The starting design is a 65-residue, three-helix minibinder against PurS, a subunit of the purine biosynthesis enzyme phosphoribosylformylglycinamidine synthase. All structures here are models, and whether a substitution strengthens, weakens or maintains binding is decided by computation, not measurement.

Target sequence: MATVRIIITLKPGILDAAGQAVRQGLHALGYEQAGEVRVGRYVEITVPDGLPPEGIHQMCERFLANPLIEQWRFEGLDASSMAASRPRARRPRPEGRPSGRNTDQRGLH

Starting design: SEIEEYNRMSRKILEAFDAAKRDPSRRNAEELLRAIEEVARRFPGPGDRQQREYFSFAVKIIFKQ

Predicted starting complex, target first:
Amino acid sequence: MATVRIIITLKPGILDAAGQAVRQGLHALGYEQAGEVRVGRYVEITVPDGLPPEGIHQMCERFLANPLIEQWRFEGLDASSMAASRPRARRPRPEGRPSGRNTDQRGLH
Amino acid sequence: SEIEEYNRMSRKILEAFDAAKRDPSRRNAEELLRAIEEVARRFPGPGDRQQREYFSFAVKIIFKQ
């Protein structure tokens, strides 16, 4: 099992109204150095070793995010699927592992 | 496009927020909440609660009852 760490944020160009409310709240508390604020969500999910990155993308697209307005990136589903298909037995012994380092997705433009 | 519609509706939230800042009243607070809920109805998603929560807390901080 591997724990995948997922960050979900609004796509570039999408107005983050909650971020503006946060910024104004911070200014009211005296933190006027706060510039643009973008808020997002963090999700940790445990998955079987060797799950391909496309599995995470589908979870985000179908449930964890609204793909019209949000993008995501993730880590922890690491390059072991390329490297673990290596005989290093990274996985519990009959199998190995992980995907590349790319843990993001850009939704559409 | 739908992105343009989302941005238009989000600007309406910010306009209602600015109006409530200028004139803190129950009516203006209710109009702000209505604008937030309209976005959630049109573009439902997992972030809807977070948006409501941040606006709720920002109102408490900025408007100081």

The binder's first and third helices flank a target helix running from Ala17 to Leu29. Its first helix also follows the target loop at Gly13, Ile14 and Leu15, while the loop before its third helix reaches target Leu64, Ala65 and Leu68. The contact is mostly nonpolar, with hydrogen bonds from binder Asn7, Lys21 and Gln50. This is the initial working design, the one each trial modifies and is compared with until a better one replaces it.

## Trial 1: positions 10 and 54

What do Ser10Ala and Tyr54Trp do together? The modelled interface improves, and both are kept. Alanine rests on target Leu15 as serine did. Tryptophan retains tyrosine's contacts with target Val22 and Val39 and adds Ala18, which binder Gln51 largely gives up. Both substitutions put a less polar side chain against nonpolar surface, so either could be responsible.

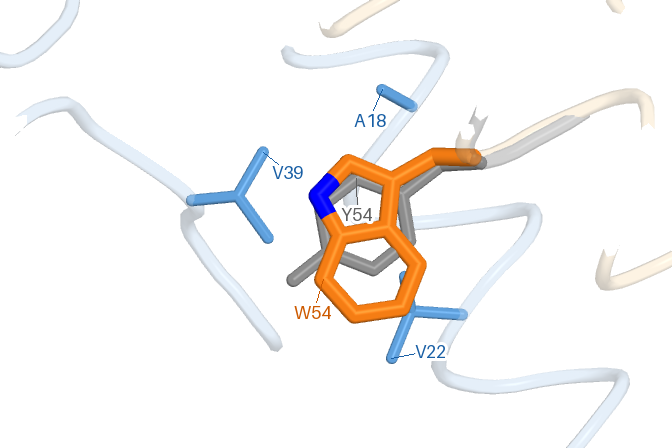
Tyr54Trp beside target Ala18, Val22 and Val39, with the old side chain gray, the new one orange and target residues blue. The close-ups each come from a single predicted structure, whose polar contacts are dashed; the description keeps to bonds found in a majority of the models.

## Trial 2: positions 46 and 50

How does the design take Pro46Trp with Gln50Met? It is predicted to bind far worse, and no reliable bound arrangement emerges. Pro46 lay against target Leu64 and Ala65, and Gln50 hydrogen-bonded to the backbone of target Gly40. Methionine cannot replace that bond, and tryptophan may be too bulky for the loop.

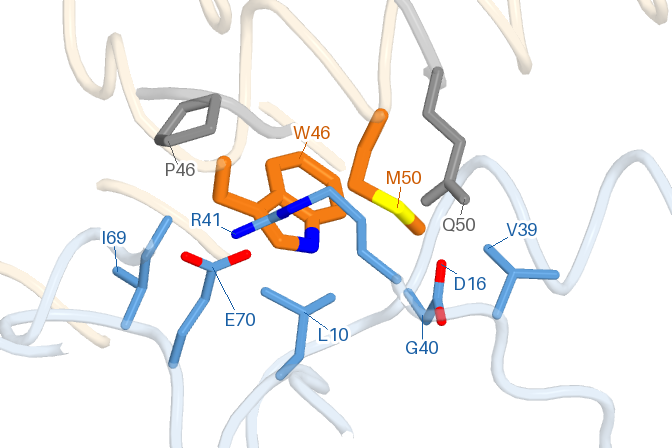
Pro46Trp and Gln50Met laid onto the earlier pose, near target Val39, Gly40, Arg41 and Ile69.

## Trial 3: positions 6 and 55

What follows from Tyr6Ser and Phe55Val? The variant comes out far behind in the prediction. Tyr6 covered target Ile14 and Ile69, which serine hardly reaches. In the third helix, valine only grazes target Ala17, Ala18 and Ala21, where phenylalanine lay. Two patches loosen at once, so this trial alone cannot say which matters more.

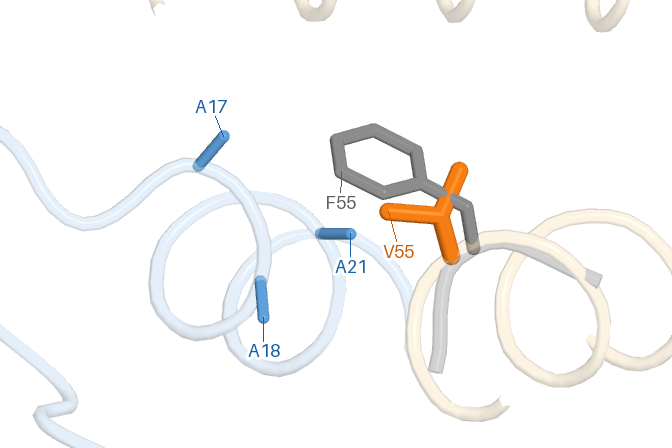
Phe55Val beside target Ala17, Ala18 and Ala21.

## Trial 4: positions 21, 43, 46 and 51

What about Lys21Ser, Phe43Asn, Pro46Trp and Gln51Ile? A much weaker binder is expected, with no dependable placement on the target. Lys21 had hydrogen-bonded to target Gln24, Phe43 had touched target Ile69, and Gln51 had little contact. Pro46Trp, at the spot facing target Leu64 and Ala65, is shared with trial 2, which makes it a suspect without isolating it.

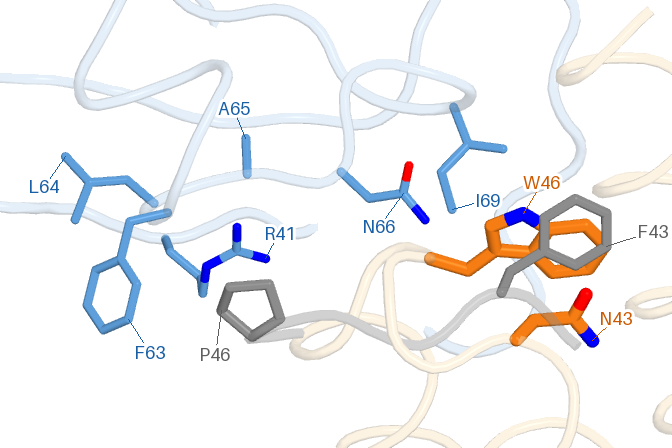
Pro46Trp and Phe43Asn laid onto the earlier pose, near target Leu64, Ala65, Asn66 and Ile69.

## Trial 5: positions 37 and 55

How does Phe55Val fare alongside Glu37Asp? The pair comes out ahead in the prediction and joins the working design. Position 37, in the second helix, has no lasting target contact either way. Valine holds only target Ala21 of phenylalanine's three alanines, while binder Gln50 picks up target Val39 and binder Ile62 picks up target Ala28. The smaller side chain may let the third helix settle differently. The result also points to Tyr6Ser as the likely problem in trial 3.

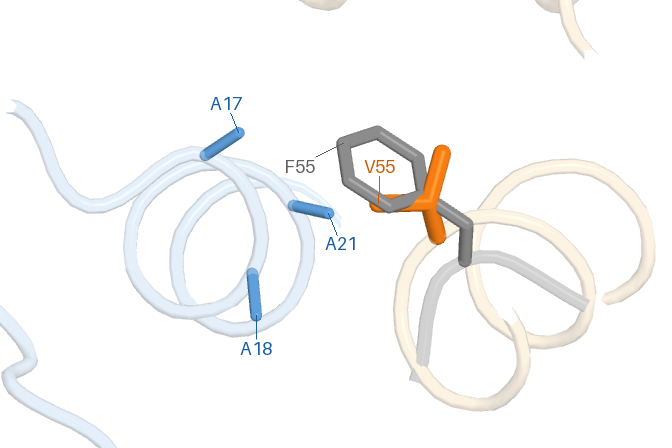
Phe55Val with target Ala17, Ala18 and Ala21.

## Trial 6: positions 55 and 62

What happens with Val55Phe and Ile62Ala? The modelled interface deteriorates sharply. Phenylalanine regains target Ala17 and Ala18, but at position 62 alanine loses target Gln24 and Gly25 and only brushes Ala28. Glycine and alanine leave a low stretch on the target helix that probably needs a larger side chain to fill it, though the reversal at 55 may contribute too.

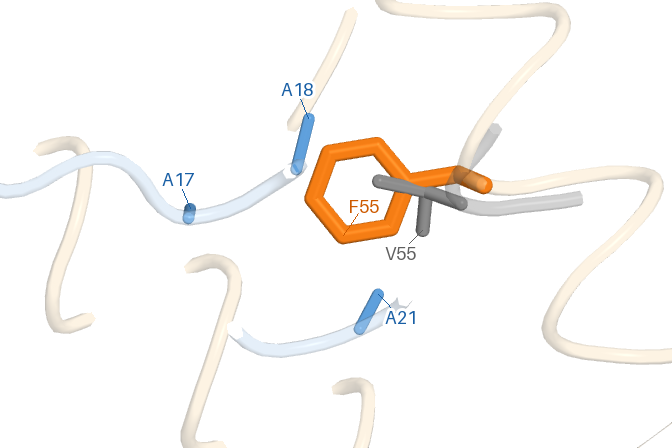
Val55Phe beside target Ala17, Ala18 and Ala21.

## Trial 7: positions 2 and 18

Where do Glu2Ala and Asp18Glu leave the design? It is predicted to bind worse. Glu2 leaned on target Leu68, a contact alanine does not keep, and Glu18 loses aspartate's faint touch on target Gln24. These are small changes at the rim, and they do not clearly explain the decline.

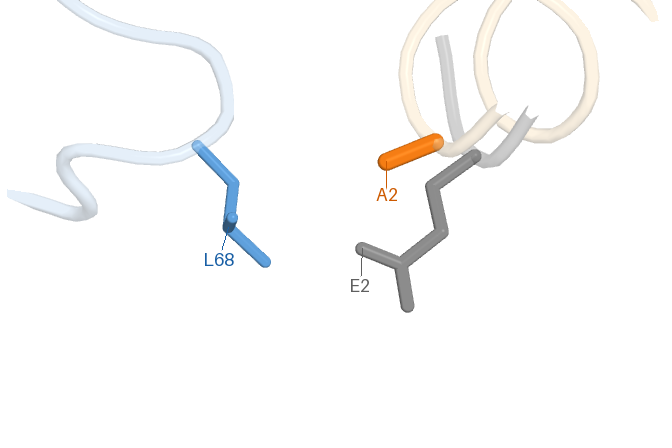
Glu2Ala beside target Leu68.

## Trial 8: positions 7, 10, 17 and 50

What is the effect of Asn7Tyr, Ala10Gln, Phe17Leu and Gln50Lys? The variant falls far behind in the prediction, with no trustworthy pose. Asn7 had hydrogen-bonded to the backbone of target Gly13 and Leu15, and Gln50 to that of target Gly40. Ala10 had sat against target Leu15, and Phe17 against target Ala21 and Gln24. Replacing both amides plausibly costs the binder its alignment, but the four effects cannot be separated.

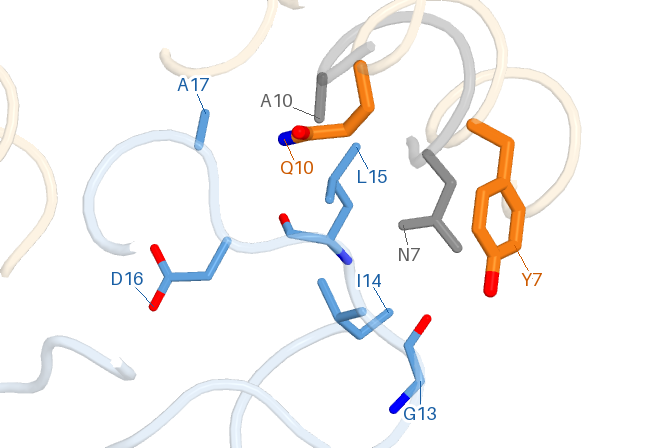
Asn7Tyr and Ala10Gln laid onto the earlier pose, beside target Gly13 through Ala17.

## Trial 9: positions 44 and 55

How do Pro44Ala and Val55Glu play out? Predicted binding is far worse, and the binder shifts on the target. The backbone hydrogen bond to target Asn66 moves from binder position 44 to Phe43, and binder Asn7 loses its bond to target Gly13. Glu55 makes no lasting contact where valine met target Ala21. A charge probably suits that nonpolar surface poorly, and losing proline may also loosen the loop.

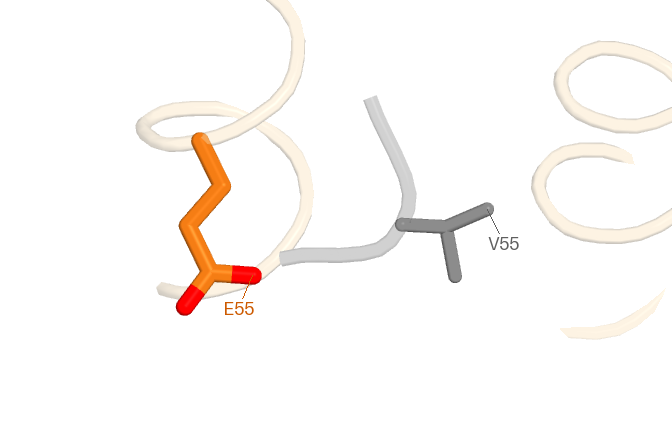
Val55Glu with the old binder laid onto the new pose and no target residue near enough to draw.

## Trial 10: positions 11 and 13

What comes of Arg11Ser with Ile13Asp? This is expected to be a far weaker binder, and its position on the target is uncertain. Arg11 lay along target Leu15, and Ile13 touched target Ala17. Serine offers much less surface than arginine's long chain, while aspartate brings a charge to a nonpolar contact. Either could account for the loss.

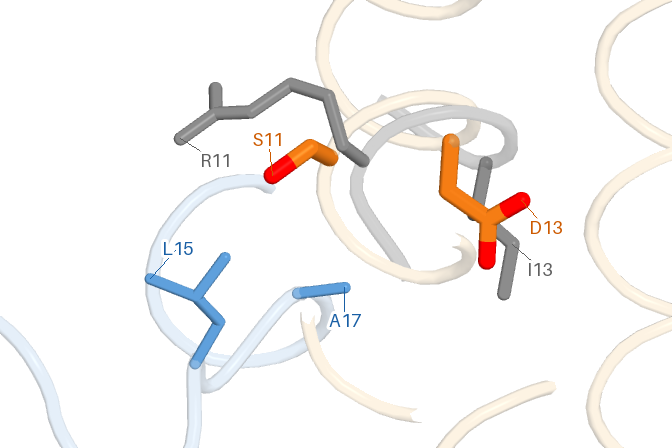
Arg11Ser and Ile13Asp beside target Leu15 and Ala17.

## Trial 11: positions 6 and 17

How does the first helix respond to Tyr6Trp and Phe17Pro? The modelled interface deteriorates badly, leaving no convincing pose. Tyr6 had fitted against target Ile14 and Ile69, and Phe17 against target Ala21 and Gln24. Proline removes that ring and tends to break a helix, so little can be concluded about tryptophan at 6.

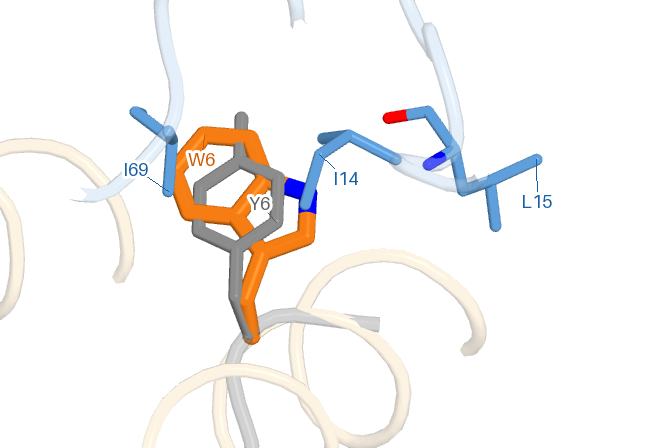
Tyr6Trp laid onto the earlier pose, beside target Ile14, Leu15 and Ile69.

## Trial 12: positions 2 and 62

What do Glu2Leu and Ile62Leu bring? The variant comes out behind in the prediction. Leu2 keeps the contact with target Leu68. Leu62 holds target Ala28 but loses Gln24 and Gly25, although binder Gln65 gains a hydrogen bond to the backbone of target Ala28. Together with trial 6, this suggests that isoleucine's branching close to the backbone suits the spot.

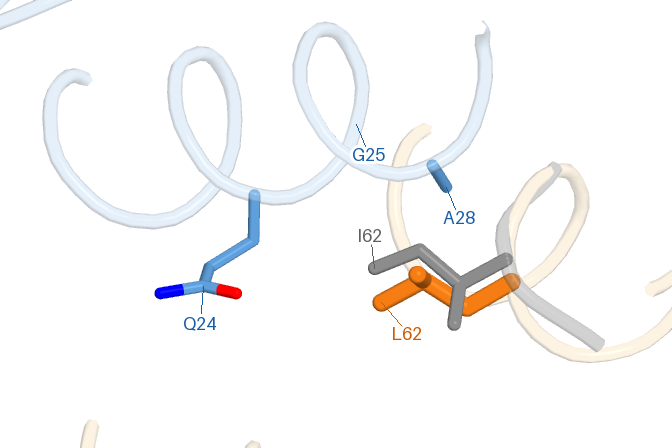
Ile62Leu beside target Gln24, Gly25 and Ala28.

## Trial 13: positions 6, 10, 44 and 58

What results from Tyr6Leu, Ala10Tyr, Pro44Arg and Ala58Val? The design is predicted to bind much worse and cannot be placed reliably. Ala10 and Ala58 sat against target Leu15 and Ala21 respectively, where larger side chains may not fit. Also gone are the tyrosine ring over target Ile14 and Ile69 and the proline whose backbone bonded to target Asn66, so no single cause stands out.

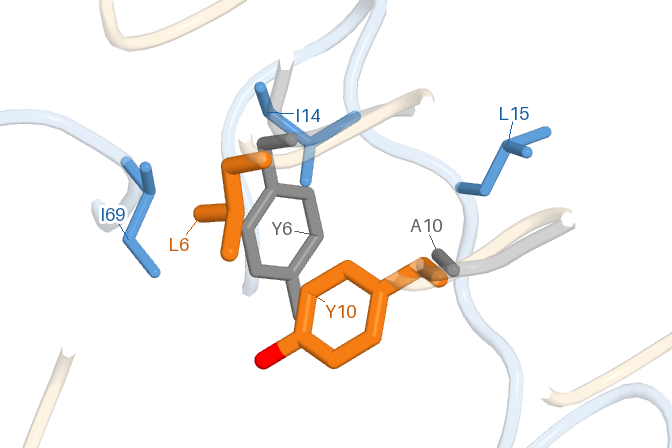
Ala10Tyr and Tyr6Leu beside target Ile14, Leu15 and Ile69.

## Trial 14: positions 2, 23, 54 and 63

How do Glu2Ala, Asp23Arg, Trp54Leu and Phe63Leu combine? They are expected to make a stronger binder, and all four are kept. Leucine at 54 retains target Ala18 and Val22 and recovers Val39, which tryptophan lost in trial 5. Binder Asn7 also settles against target Ile14 and Leu15. Ala2 again gives up target Leu68, so that contact appears dispensable, and positions 23 and 63 have no lasting target contact. A better fit at 54 is a plausible explanation, but it is not isolated.

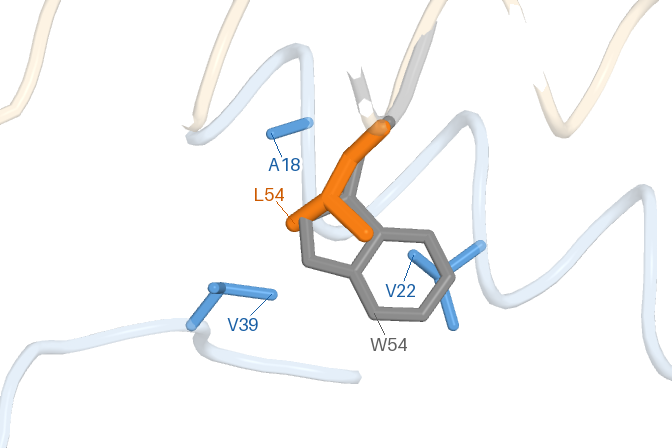
Trp54Leu beside target Ala18, Val22 and Val39.

## Trial 15: positions 15 and 18

What do Glu15Ala and Asp18Glu do? Predicted binding is about level, and the working design stays as it is. Position 15 has no steady contact before or after. The longer Glu18 now hydrogen-bonds to target Gln24, while binder Arg11 slips off target Leu15. The two may offset each other, or an exposed hydrogen bond may add little when water competes for it.

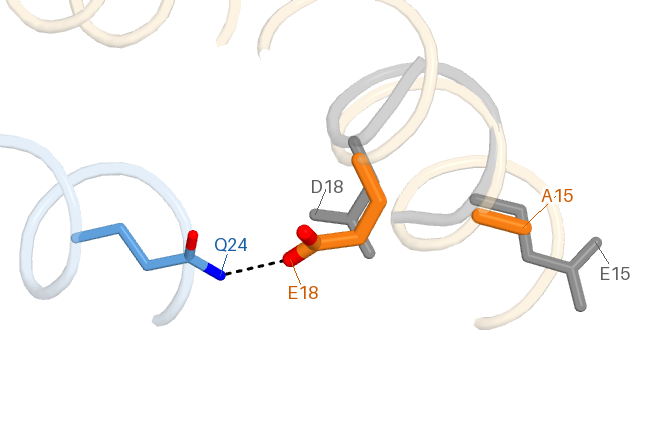
Asp18Glu and Glu15Ala, with target Gln24.

## Trial 16: positions 36 and 51

What about Ile36Leu with Gln51Met? The modelled interface is about as good as before, and neither is kept. Position 36 remains out of steady contact. Methionine rests on target Ala18, which glutamine only skimmed, but binder Leu54 already covers that residue, so there may be little left to gain.

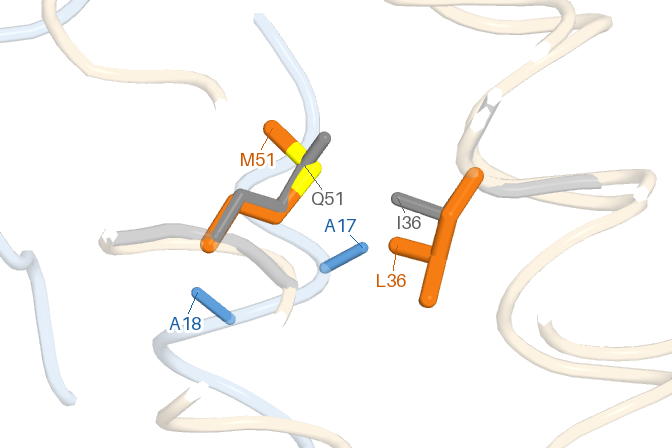
Gln51Met and Ile36Leu, with target Ala17 and Ala18.

## What this target asks for

The best design overall comes from trial 14. Relative to the start, it carries Glu2Ala, Ser10Ala, Asp23Arg, Glu37Asp, Tyr54Leu, Phe55Val and Phe63Leu. It is predicted to bind far better, with a confidently modelled interface.

Final design: SAIEEYNRMARKILEAFDAAKRRPSRRNAEELLRAIDEVARRFPGPGDRQQRELVSFAVKIILKQ

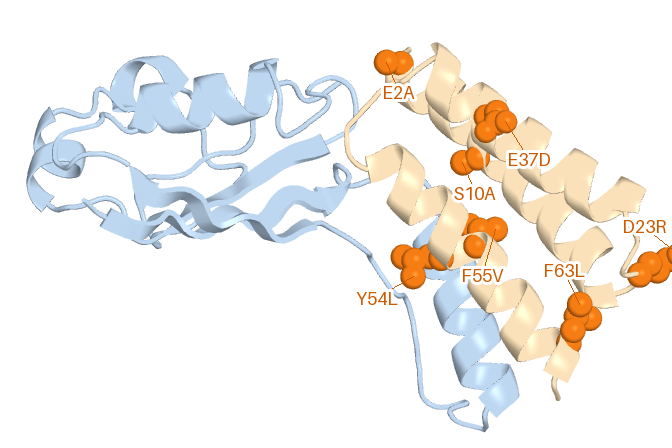
The final complex, with the target pale blue, the binder pale orange and side chains that differ from the start as orange spheres.

Every trial combined substitutions, so preferences at single positions are inferences. In the binder's first helix, the predictions favor Tyr6 over target Ile14 and Ile69, a small residue at 10 against target Leu15, and nonpolar side chains at 13, 14 and 17 along the target helix. They favor keeping the amides of binder Asn7 and Gln50, which bond to target backbone, and the binder's loop prolines at 44 and 46.

In the third helix, the predictions favor modest aliphatic side chains: leucine at 54 over target Ala18, Val22 and Val39, valine at 55 and alanine at 58 against target Ala21, and isoleucine at 62 across target Gln24, Gly25 and Ala28. Extra contacts from binder positions 18 and 51 bring no clear predicted gain. The changes to avoid are those seen in the designs that fell furthest: charge at binder positions 13 or 55, bulk at 10 or 46, much smaller side chains at 6 or 62, and proline in the middle of the first helix.